# Side-chain replacements in a nanobody against RCC1 and BTB domain-containing protein 1-like

The target, RCC1 and BTB domain-containing protein 1-like from Cloeon dipterum: MRCAVFRAMFLGNWKESNESEQIIEHHSYDAFFAFLKYFYTNEVDLQSDLALELFALAHFYQMTDLQKECLKIIKRGVTVENAASIYDKAVLLAAEELKELVLKFCMEHLAGIVNSDGFKLWNGDVAKDFVLHAAQQGAFKK

The starting nanobody, numbered sequentially along the chain: DVQLVESGGGLVQPGGSLRLSCAASESTFSRYIVAWYRQGPGEQRELVAVIDSGGGPAYADSVKGRFTISRDNAKNMVYLLMSNLRPEDTAVYYCNRLLREPWGQGTQVTVSS

A model of the two together, with the target as the first chain:
Amino acid sequence: MRCAVFRAMFLGNWKESNESEQIIEHHSYDAFFAFLKYFYTNEVDLQSDLALELFALAHFYQMTDLQKECLKIIKRGVTVENAASIYDKAVLLAAEELKELVLKFCMEHLAGIVNSDGFKLWNGDVAKDFVLHAAQQGAFKK
Amino acid sequence: DVQLVESGGGLVQPGGSLRLSCAASESTFSRYIVAWYRQGPGEQRELVAVIDSGGGPAYADSVKGRFTISRDNAKNMVYLLMSNLRPEDTAVYYCNRLLREPWGQGTQVTVSS
């Protein structure tokens, strides 16, 4: 899997890099470029808002070391404004390590989280998942 | 943002095959990372396959070896070929850019004998 991903990225990206410079200003291209850079340098250097997309790629491609680097970046960038959105994505990805990280933050800042725009966009499945996992961590201990 | 339209769903018997299509009208579609997701009855939506801009695929363990994702950038199309279908694959299937909203209407796949 890693070799196939590398081969596809290298051949396609390199051939088009000069012609595509004005077109590659979207967020998903930034995460893709960071993915390529990691293969060449073994380093991750990007802002936390892009680390989630890179984490999703690393998680799905089972690149454990890259996942861990992305989690460090995400952890530094979690805020009351974005935590609910990140939790939603963690549920979508079935990414338990990410879900636990964000759940802990949410429990510590619960009042702000329930008033955030991201929380208002949760569907019932995500809200149920959150409540169940929060209960397992003792949030509603009585 | 880019609108993606799913098609190709239907009723199929266990062990059968079906090809789903994901179409976009924008020429920049070829640069995006595209994913197929599914949501079965009473289940959470889950990501099942990803294809990067260079055509590199990846799969969830539940479908690996049975599903094949591919893209045709000249036609702005992404496909999901589903083989050896099981009743557990019954779901509404969605395509979208990786981790992006909103969701389309999806296309229903029903696997029953």
């Amino acid at each position: 899997m890693r070799c196939a991903v590398f081969r596809a990225m290298f051949l396609g990206n390199w051939k088009e890099s000069n012609e595509s410079e004005q077109i590659i200003e979207h967020h998903s291209y930034d995460a893709f470029f960071a993915f390529l850079k990691y293969f060449y340098t073994n380093e991750v250097d990007l802002q936390s808002d892009l680390a989630l997309e890179l984490f999703a790629l690393a998680h799905f491609y089972q690149m454990t070391d890259l996942q861990k680097e992305c989690l460090k970046i995400i952890k530094r960038g979690v805020t009351v404004e974005n935590a609910a959105s990140i939790y939603d994505k963690a549920v979508l990805l079935a990414a338990e390590e990410l879900k636990e990280l964000v759940l802990k933050f949410c429990m510590e800042h619960l009042a702000g989280i329930v008033n955030s725009d991201g929380f208002k966009l949760w569907n019932g499945d995500v809200a149920k998942d959150f409540v169940l996992h929060a209960a397992q961590q003792g949030a509603f201990k009585k | 943002d880019v609108q993606l339209v799913e098609s190709g769903g239907g009723l199929v018997q266990p062990g059968g095959s079906l090809r789903l299509s994901c179409a976009a009208s924008e020429s920049t579609f070829s640069r995006y990372i595209v994913a197929w997701y599914r949501q079965g009855p009473g289940e959470q939506r889950e990501l099942v396959a990803v294809i990067d801009s260079g055509g590199g695929p990846a799969y969830a363990d539940s479908v690996k070896g049975r599903f094949t994702i591919s893209r045709d950038n000249a036609k702005n199309m992404v496909y999901l070929l589903m083989s050896n279908l099981r009743p557990e694959d019954t779901a509404v299937y969605y395509c979208n850019r990786l981790l992006r909203e909103p969701w389309g209407q999806g296309t229903q796949v029903t696997v029953s004998s």

All structures and binding outcomes described here come from a prediction model, not from experiment.

## Design 1: P to G at position 57

Replacing P with G at position 57, in CDR2, leaves predicted binding essentially unchanged. The model cannot place the starting nanobody reliably on the target, and the new G57 only grazes target Y61. Glycine frees a backbone that proline constrains, but it offers no side chain to bury. The starting sequence remains the working design.

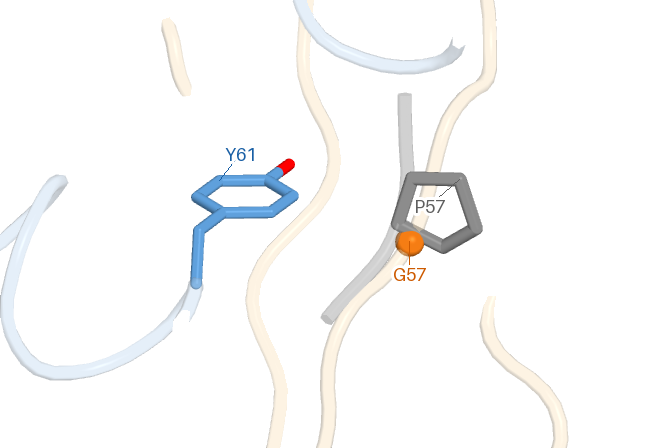
P to G at binder position 57 beside target Y61, with the old side chain gray, the new one orange and target residues blue. These views use one predicted model apiece and draw its polar contacts as dashes; the discussion ignores those that don't recur across predictions.

## Design 2: I to N at position 33 and Y to W at position 59

With I to N at position 33 in CDR1 and Y to W at position 59 in CDR2, predicted binding is weaker. The first replacement makes a hydrophobic site polar, and the second enlarges an aromatic ring. The nanobody has no dependable placement before or after, so contacts cannot explain the decline. Neither replacement is kept.

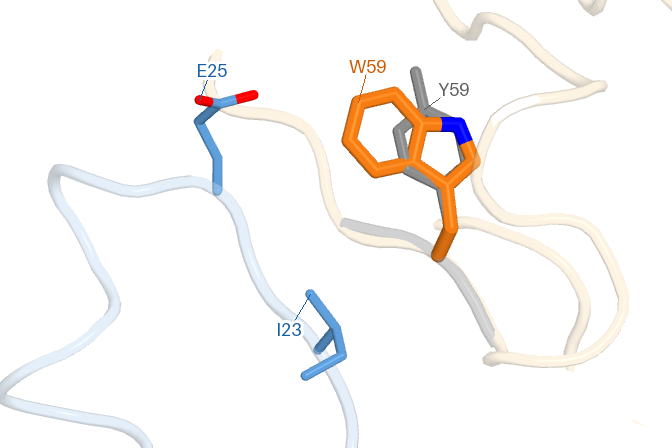
Y to W at binder position 59 with target I23 and E25, the old binder overlaid on the new pose.

## Design 3: L to V at position 99 and R to N at position 100

Two CDR3 replacements, L to V at position 99 and R to N at position 100, reduce predicted binding. Both shorten a side chain, and the second also removes a positive charge. The binding geometry stays uncertain and neither can be singled out, so the working design keeps L99 and R100.

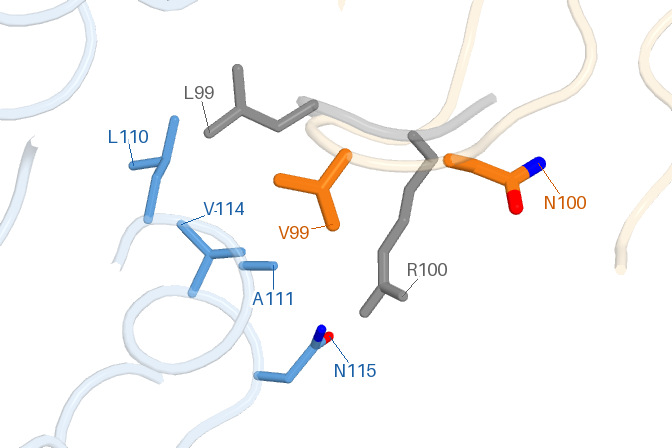
L to V at binder position 99 and R to N at position 100 with target L110, A111, V114 and N115, the old binder overlaid on the new pose.

## Design 4: Y to R at position 32 and L to Y at position 99

A nanobody carrying Y to R at position 32 in CDR1 and L to Y at position 99 in CDR3 is less likely to bind, by the model. It gains a charge in one loop and a bulky ring in the other, yet still finds no settled position on the target. The cause is unresolved, and the pair is dropped.

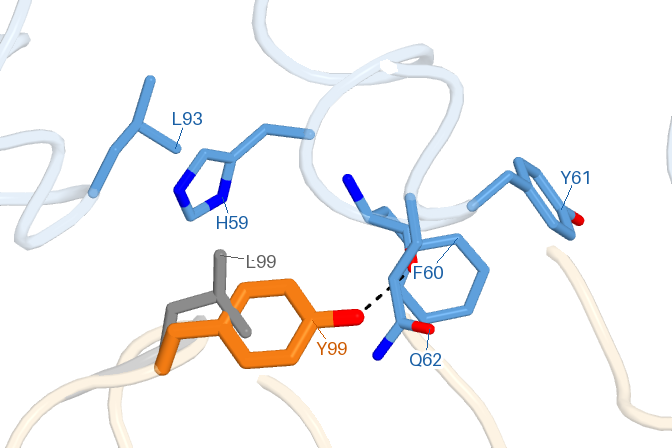
L to Y at binder position 99 with target H59, F60, Y61, Q62 and L93, the old binder overlaid on the new pose.

## Design 5: G to Y at position 54 and L to I at position 98

Predicted affinity decreases with G to Y at position 54 in CDR2 and L to I at position 98 in CDR3. Tyrosine adds a large ring to a flexible loop, while isoleucine moves a branch closer to the backbone. No reliable interface emerges to show which matters, and both are set aside.

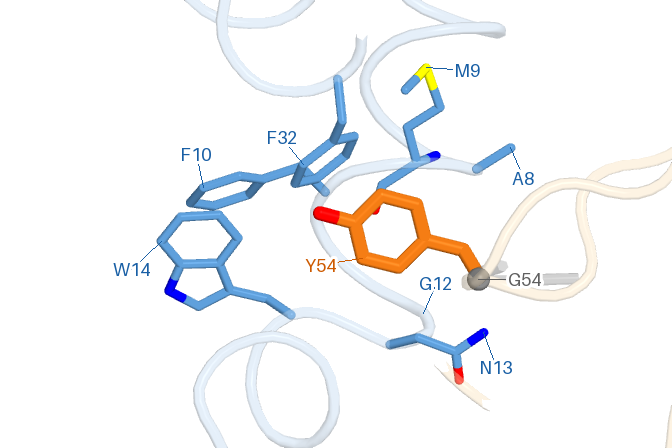
G to Y at binder position 54 with target A8, M9, F10, G12, N13, W14 and F32.

## Design 6: I to T at position 33

On its own, I to T at position 33 is predicted to weaken binding. Threonine keeps the branching of isoleucine but is smaller and more polar. Together with design 2, this suggests a preference for a hydrophobic side chain here, although neither design yields trustworthy contacts to support the idea. I33 stays.

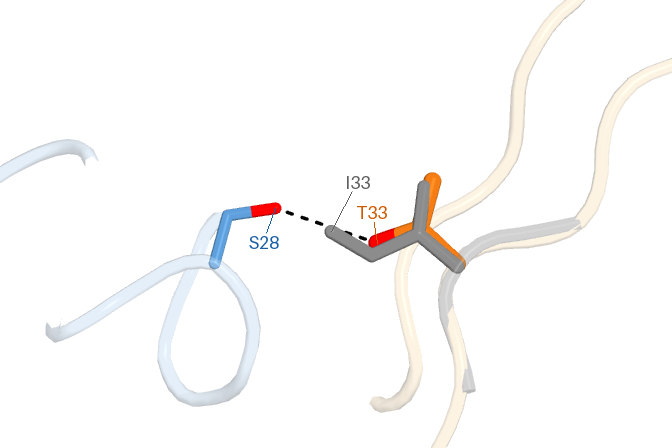
I to T at binder position 33 with target S28, the old binder overlaid on the new pose.

## Design 7: R to Y at position 31 and L to D at position 99

Combining R to Y at position 31 in CDR1 with L to D at position 99 in CDR3 gives weaker predicted binding. The nanobody loses a positive charge and gains a negative one, and its placement remains undefined. Every design that alters L99 so far has fared worse, but always with a second replacement that could be responsible. The working design is still the starting sequence.

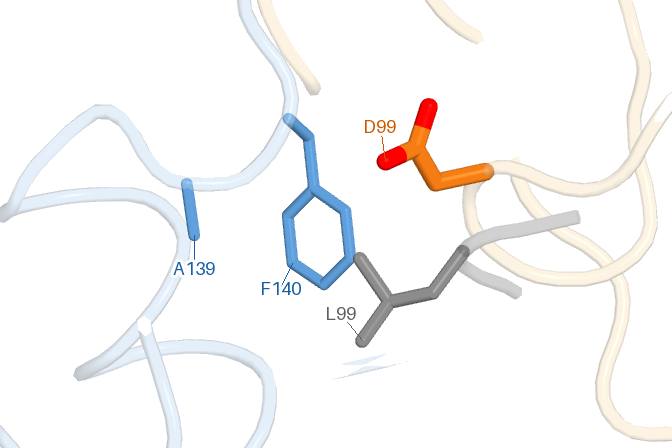
L to D at binder position 99 with target A139 and F140, the old binder overlaid on the new pose.

## Design 8: G to V at positions 54 and 56

When G to V is introduced at both positions 54 and 56 in CDR2, predicted binding is improved. The model now gives the nanobody a defined position, in which V54 brushes target N13 and the backbone of V56 forms a hydrogen bond to target Y61.

A backbone hydrogen bond does not require a valine side chain, so the benefit may be indirect. Valine permits far fewer conformations than glycine and could hold the loop in a shape that suits the target. The replacements share the credit, and both enter the working design.

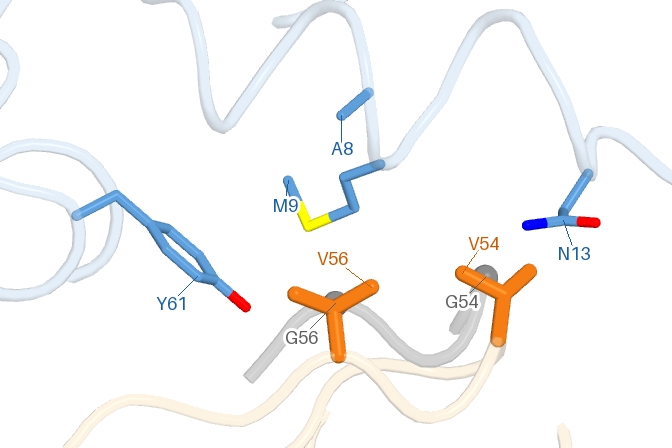
G to V at binder positions 54 and 56 with target A8, M9, N13 and Y61.

## Design 9: L to A at position 99

Predicted affinity decreases sharply with L to A at position 99. In the working design, this CDR3 leucine nestles against target L52, A56 and L93, a nonpolar patch on the helices. With alanine, the model no longer settles on a binding geometry. A methyl group probably cannot cover the patch, and this single replacement points to leucine as an anchor. L99 is retained.

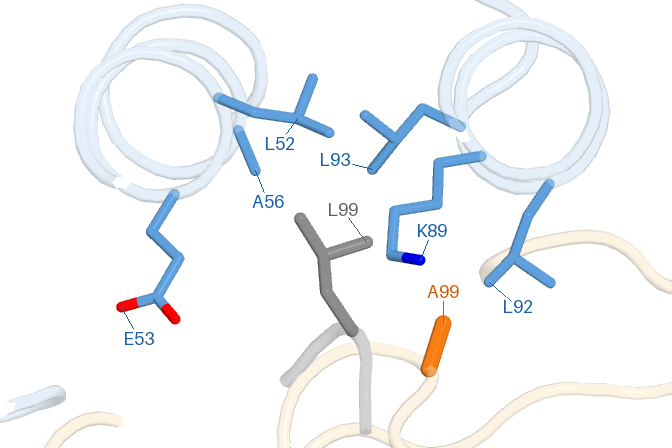
L to A at binder position 99 with target L52, E53, A56, K89, L92 and L93, the variant overlaid on the earlier design's pose.

## Design 10: R to N at position 100

Made alone, R to N at position 100 reduces predicted binding. The arginine lies against target H27 and forms a salt bridge with target E53, whereas the asparagine variant has no reliable placement. Asparagine may be a poor match for this pair of residues, but the result does not reveal whether charge, shape or loop conformation is decisive. The working design keeps R100.

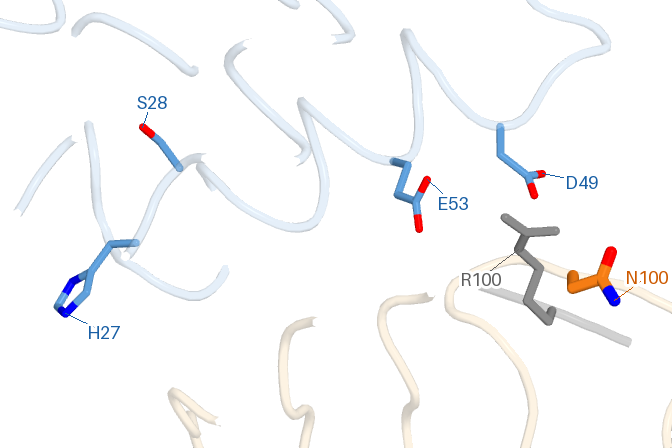
R to N at binder position 100 with target H27, S28, D49 and E53.

## Design 11: D to V at position 52

With D to V at position 52 in CDR2, predicted binding is much stronger. The aspartate makes only glancing contact with target Y61, while the valine sits firmly against it. Burying a carboxylate beside an aromatic ring means stripping away water with little in return. Valine probably removes that cost and supplies a nonpolar surface that suits the ring. V52 joins the working design.

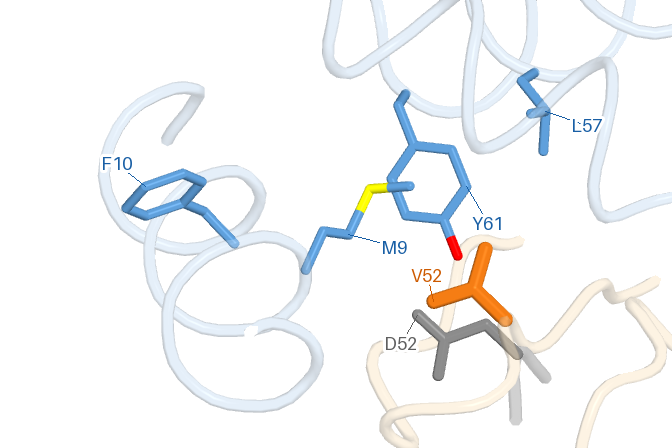
D to V at binder position 52 with target M9, F10, L57 and Y61.

## Design 12: V to L at position 54 and R to K at position 100

Together, V to L at position 54 and R to K at position 100 are predicted to weaken binding greatly. Beforehand, V54 rests on target N13 and R100 pairs with target E53. Afterward, the nanobody has no well-defined position.

Both replacements look conservative, but leucine is larger than valine and branches farther out, and lysine keeps the charge of arginine without its flat guanidinium group. Either difference could disturb the fit, so both replacements are discarded.

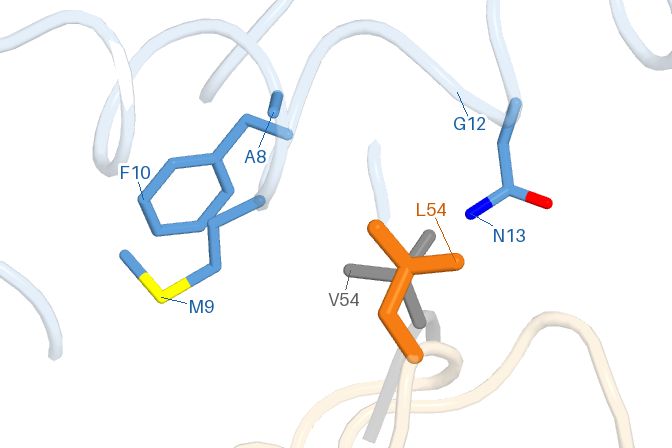
V to L at binder position 54 with target A8, M9, F10, G12 and N13.

## Design 13: Y to I at position 32 and V to L at position 50

Predicted affinity increases with Y to I at position 32 in CDR1 and V to L at position 50 in CDR2. Y32 has no consistent partner on the target, and I32 only skims target S28. V50 lies against target F60 and Y61, and the longer L50 keeps these contacts while also reaching target L57.

Fuller coverage of this hydrophobic surface is a plausible explanation, although neither replacement is tested alone. The gain comes despite losses in the framework: binder Q39 gives up a hydrogen bond to target D125, and binder Q44 loses its contact with D125 and its hydrogen bond to target D129. Both replacements are carried forward.

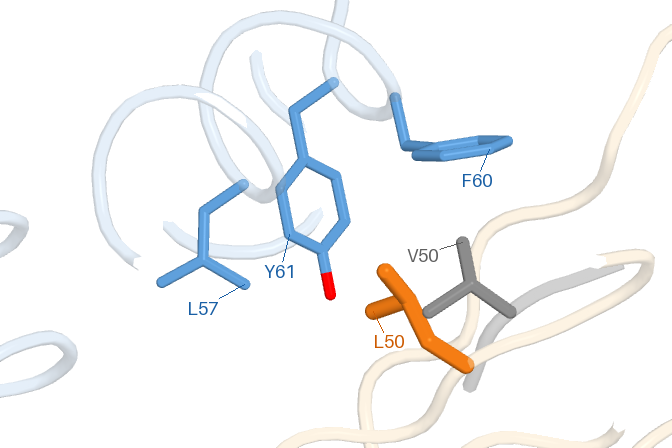
V to L at binder position 50 with target L57, F60 and Y61.

## Design 14: I to V at position 32 and Y to L at position 59

After I to V at position 32 and Y to L at position 59, predicted binding is about the same. V32 loses the faint contact with target S28, and L59 only grazes target F60, as the tyrosine does. Both positions appear peripheral. Elsewhere, binder R31 gains a hydrogen bond to target H26 and binder V56 meets target F6 and M9, without a net benefit. The working design stays as it is.

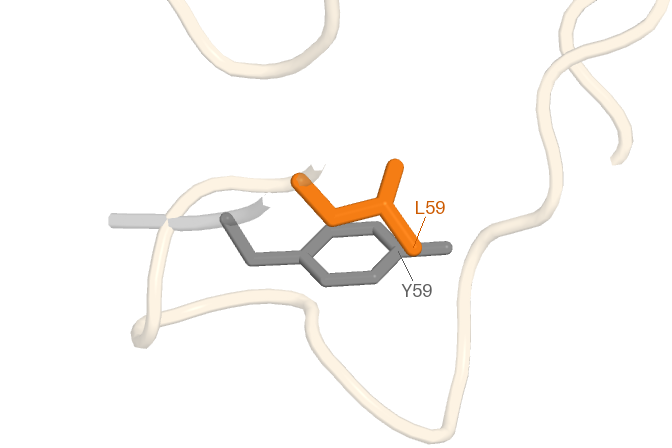
Y to L at binder position 59, with no target residue close enough to be drawn.

## Design 15: R to H at position 100

R to H at position 100 makes no appreciable difference to predicted binding. Arginine contacts target H27 and forms the salt bridge with target E53, while histidine retains only a light touch on E53. The salt bridge therefore seems dispensable in this background, and the contacts do not explain why histidine is tolerated when asparagine, in an earlier background, is not. R100 is kept.

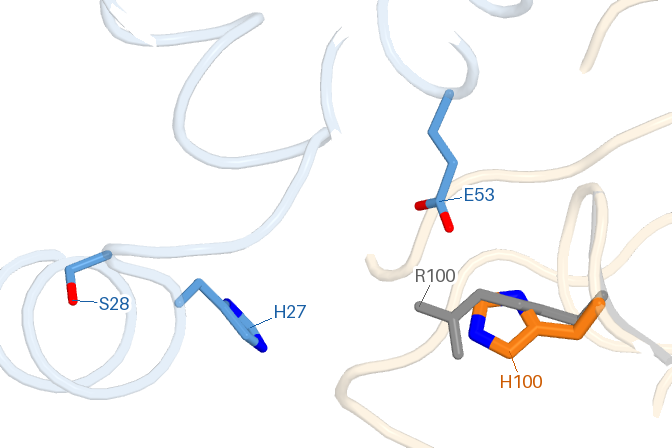
R to H at binder position 100 with target H27, S28 and E53.

## The final design

Design 13 is the best overall. It carries Y to I at position 32, V to L at position 50, D to V at position 52, and G to V at positions 54 and 56. Its predicted binding is much stronger than that of the starting nanobody, though the model is only moderately confident of the interface.

Final sequence: DVQLVESGGGLVQPGGSLRLSCAASESTFSRIIVAWYRQGPGEQRELVALIVSVGVPAYADSVKGRFTISRDNAKNMVYLLMSNLRPEDTAVYYCNRLLREPWGQGTQVTVSS

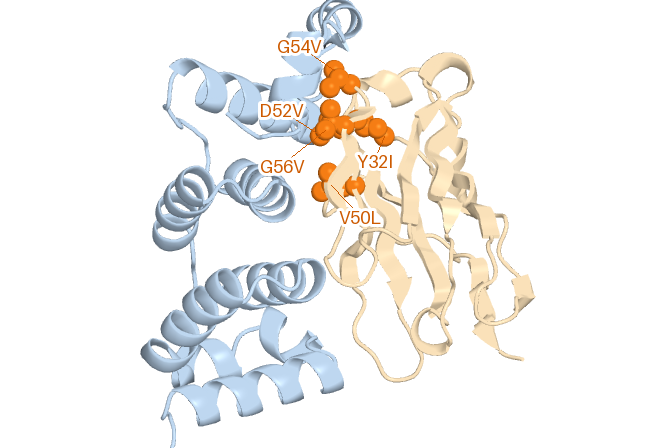
The final complex, with the target pale blue, the binder pale orange and the side chains that differ from the start as orange spheres.

## What the predictions favor against this target

The predictions favor aliphatic side chains over a largely helical, hydrophobic site. In CDR2, L50 covers target L57, F60 and Y61, V52 meets target F32 and Y61, and V54 now also lies against target F32. V56 contacts target Y61 and hydrogen-bonds to it through the backbone, while A58 sits against target F60 and Y61. Valine in place of aspartate at position 52 is the clearest individual gain.

CDR3 appears to need a full-sized hydrophobic side chain at position 99, where leucine contacts target L52, E53 and L93. Beside it, L98 lies on target E53, A56 and L57. Position 100 accepts arginine, which pairs with target E53, or histidine. In CDR1, the model favors isoleucine at position 33, against target S28 and L57, while binder positions 32 and 59 tolerate some variation.

The framework also contributes contacts, though none is tested by replacement. Binder Y37, R45 and W103 gather around target L92, and Q44 meets target V91. Binder L47 rests on target F60 and forms a backbone hydrogen bond with target L92.

The predictions argue against aspartate at position 52, alanine at 99, asparagine at 100 and small polar residues at 33. Side chains larger than valine at position 54 and lysine at 100 also warrant caution, although they appear only in paired replacements.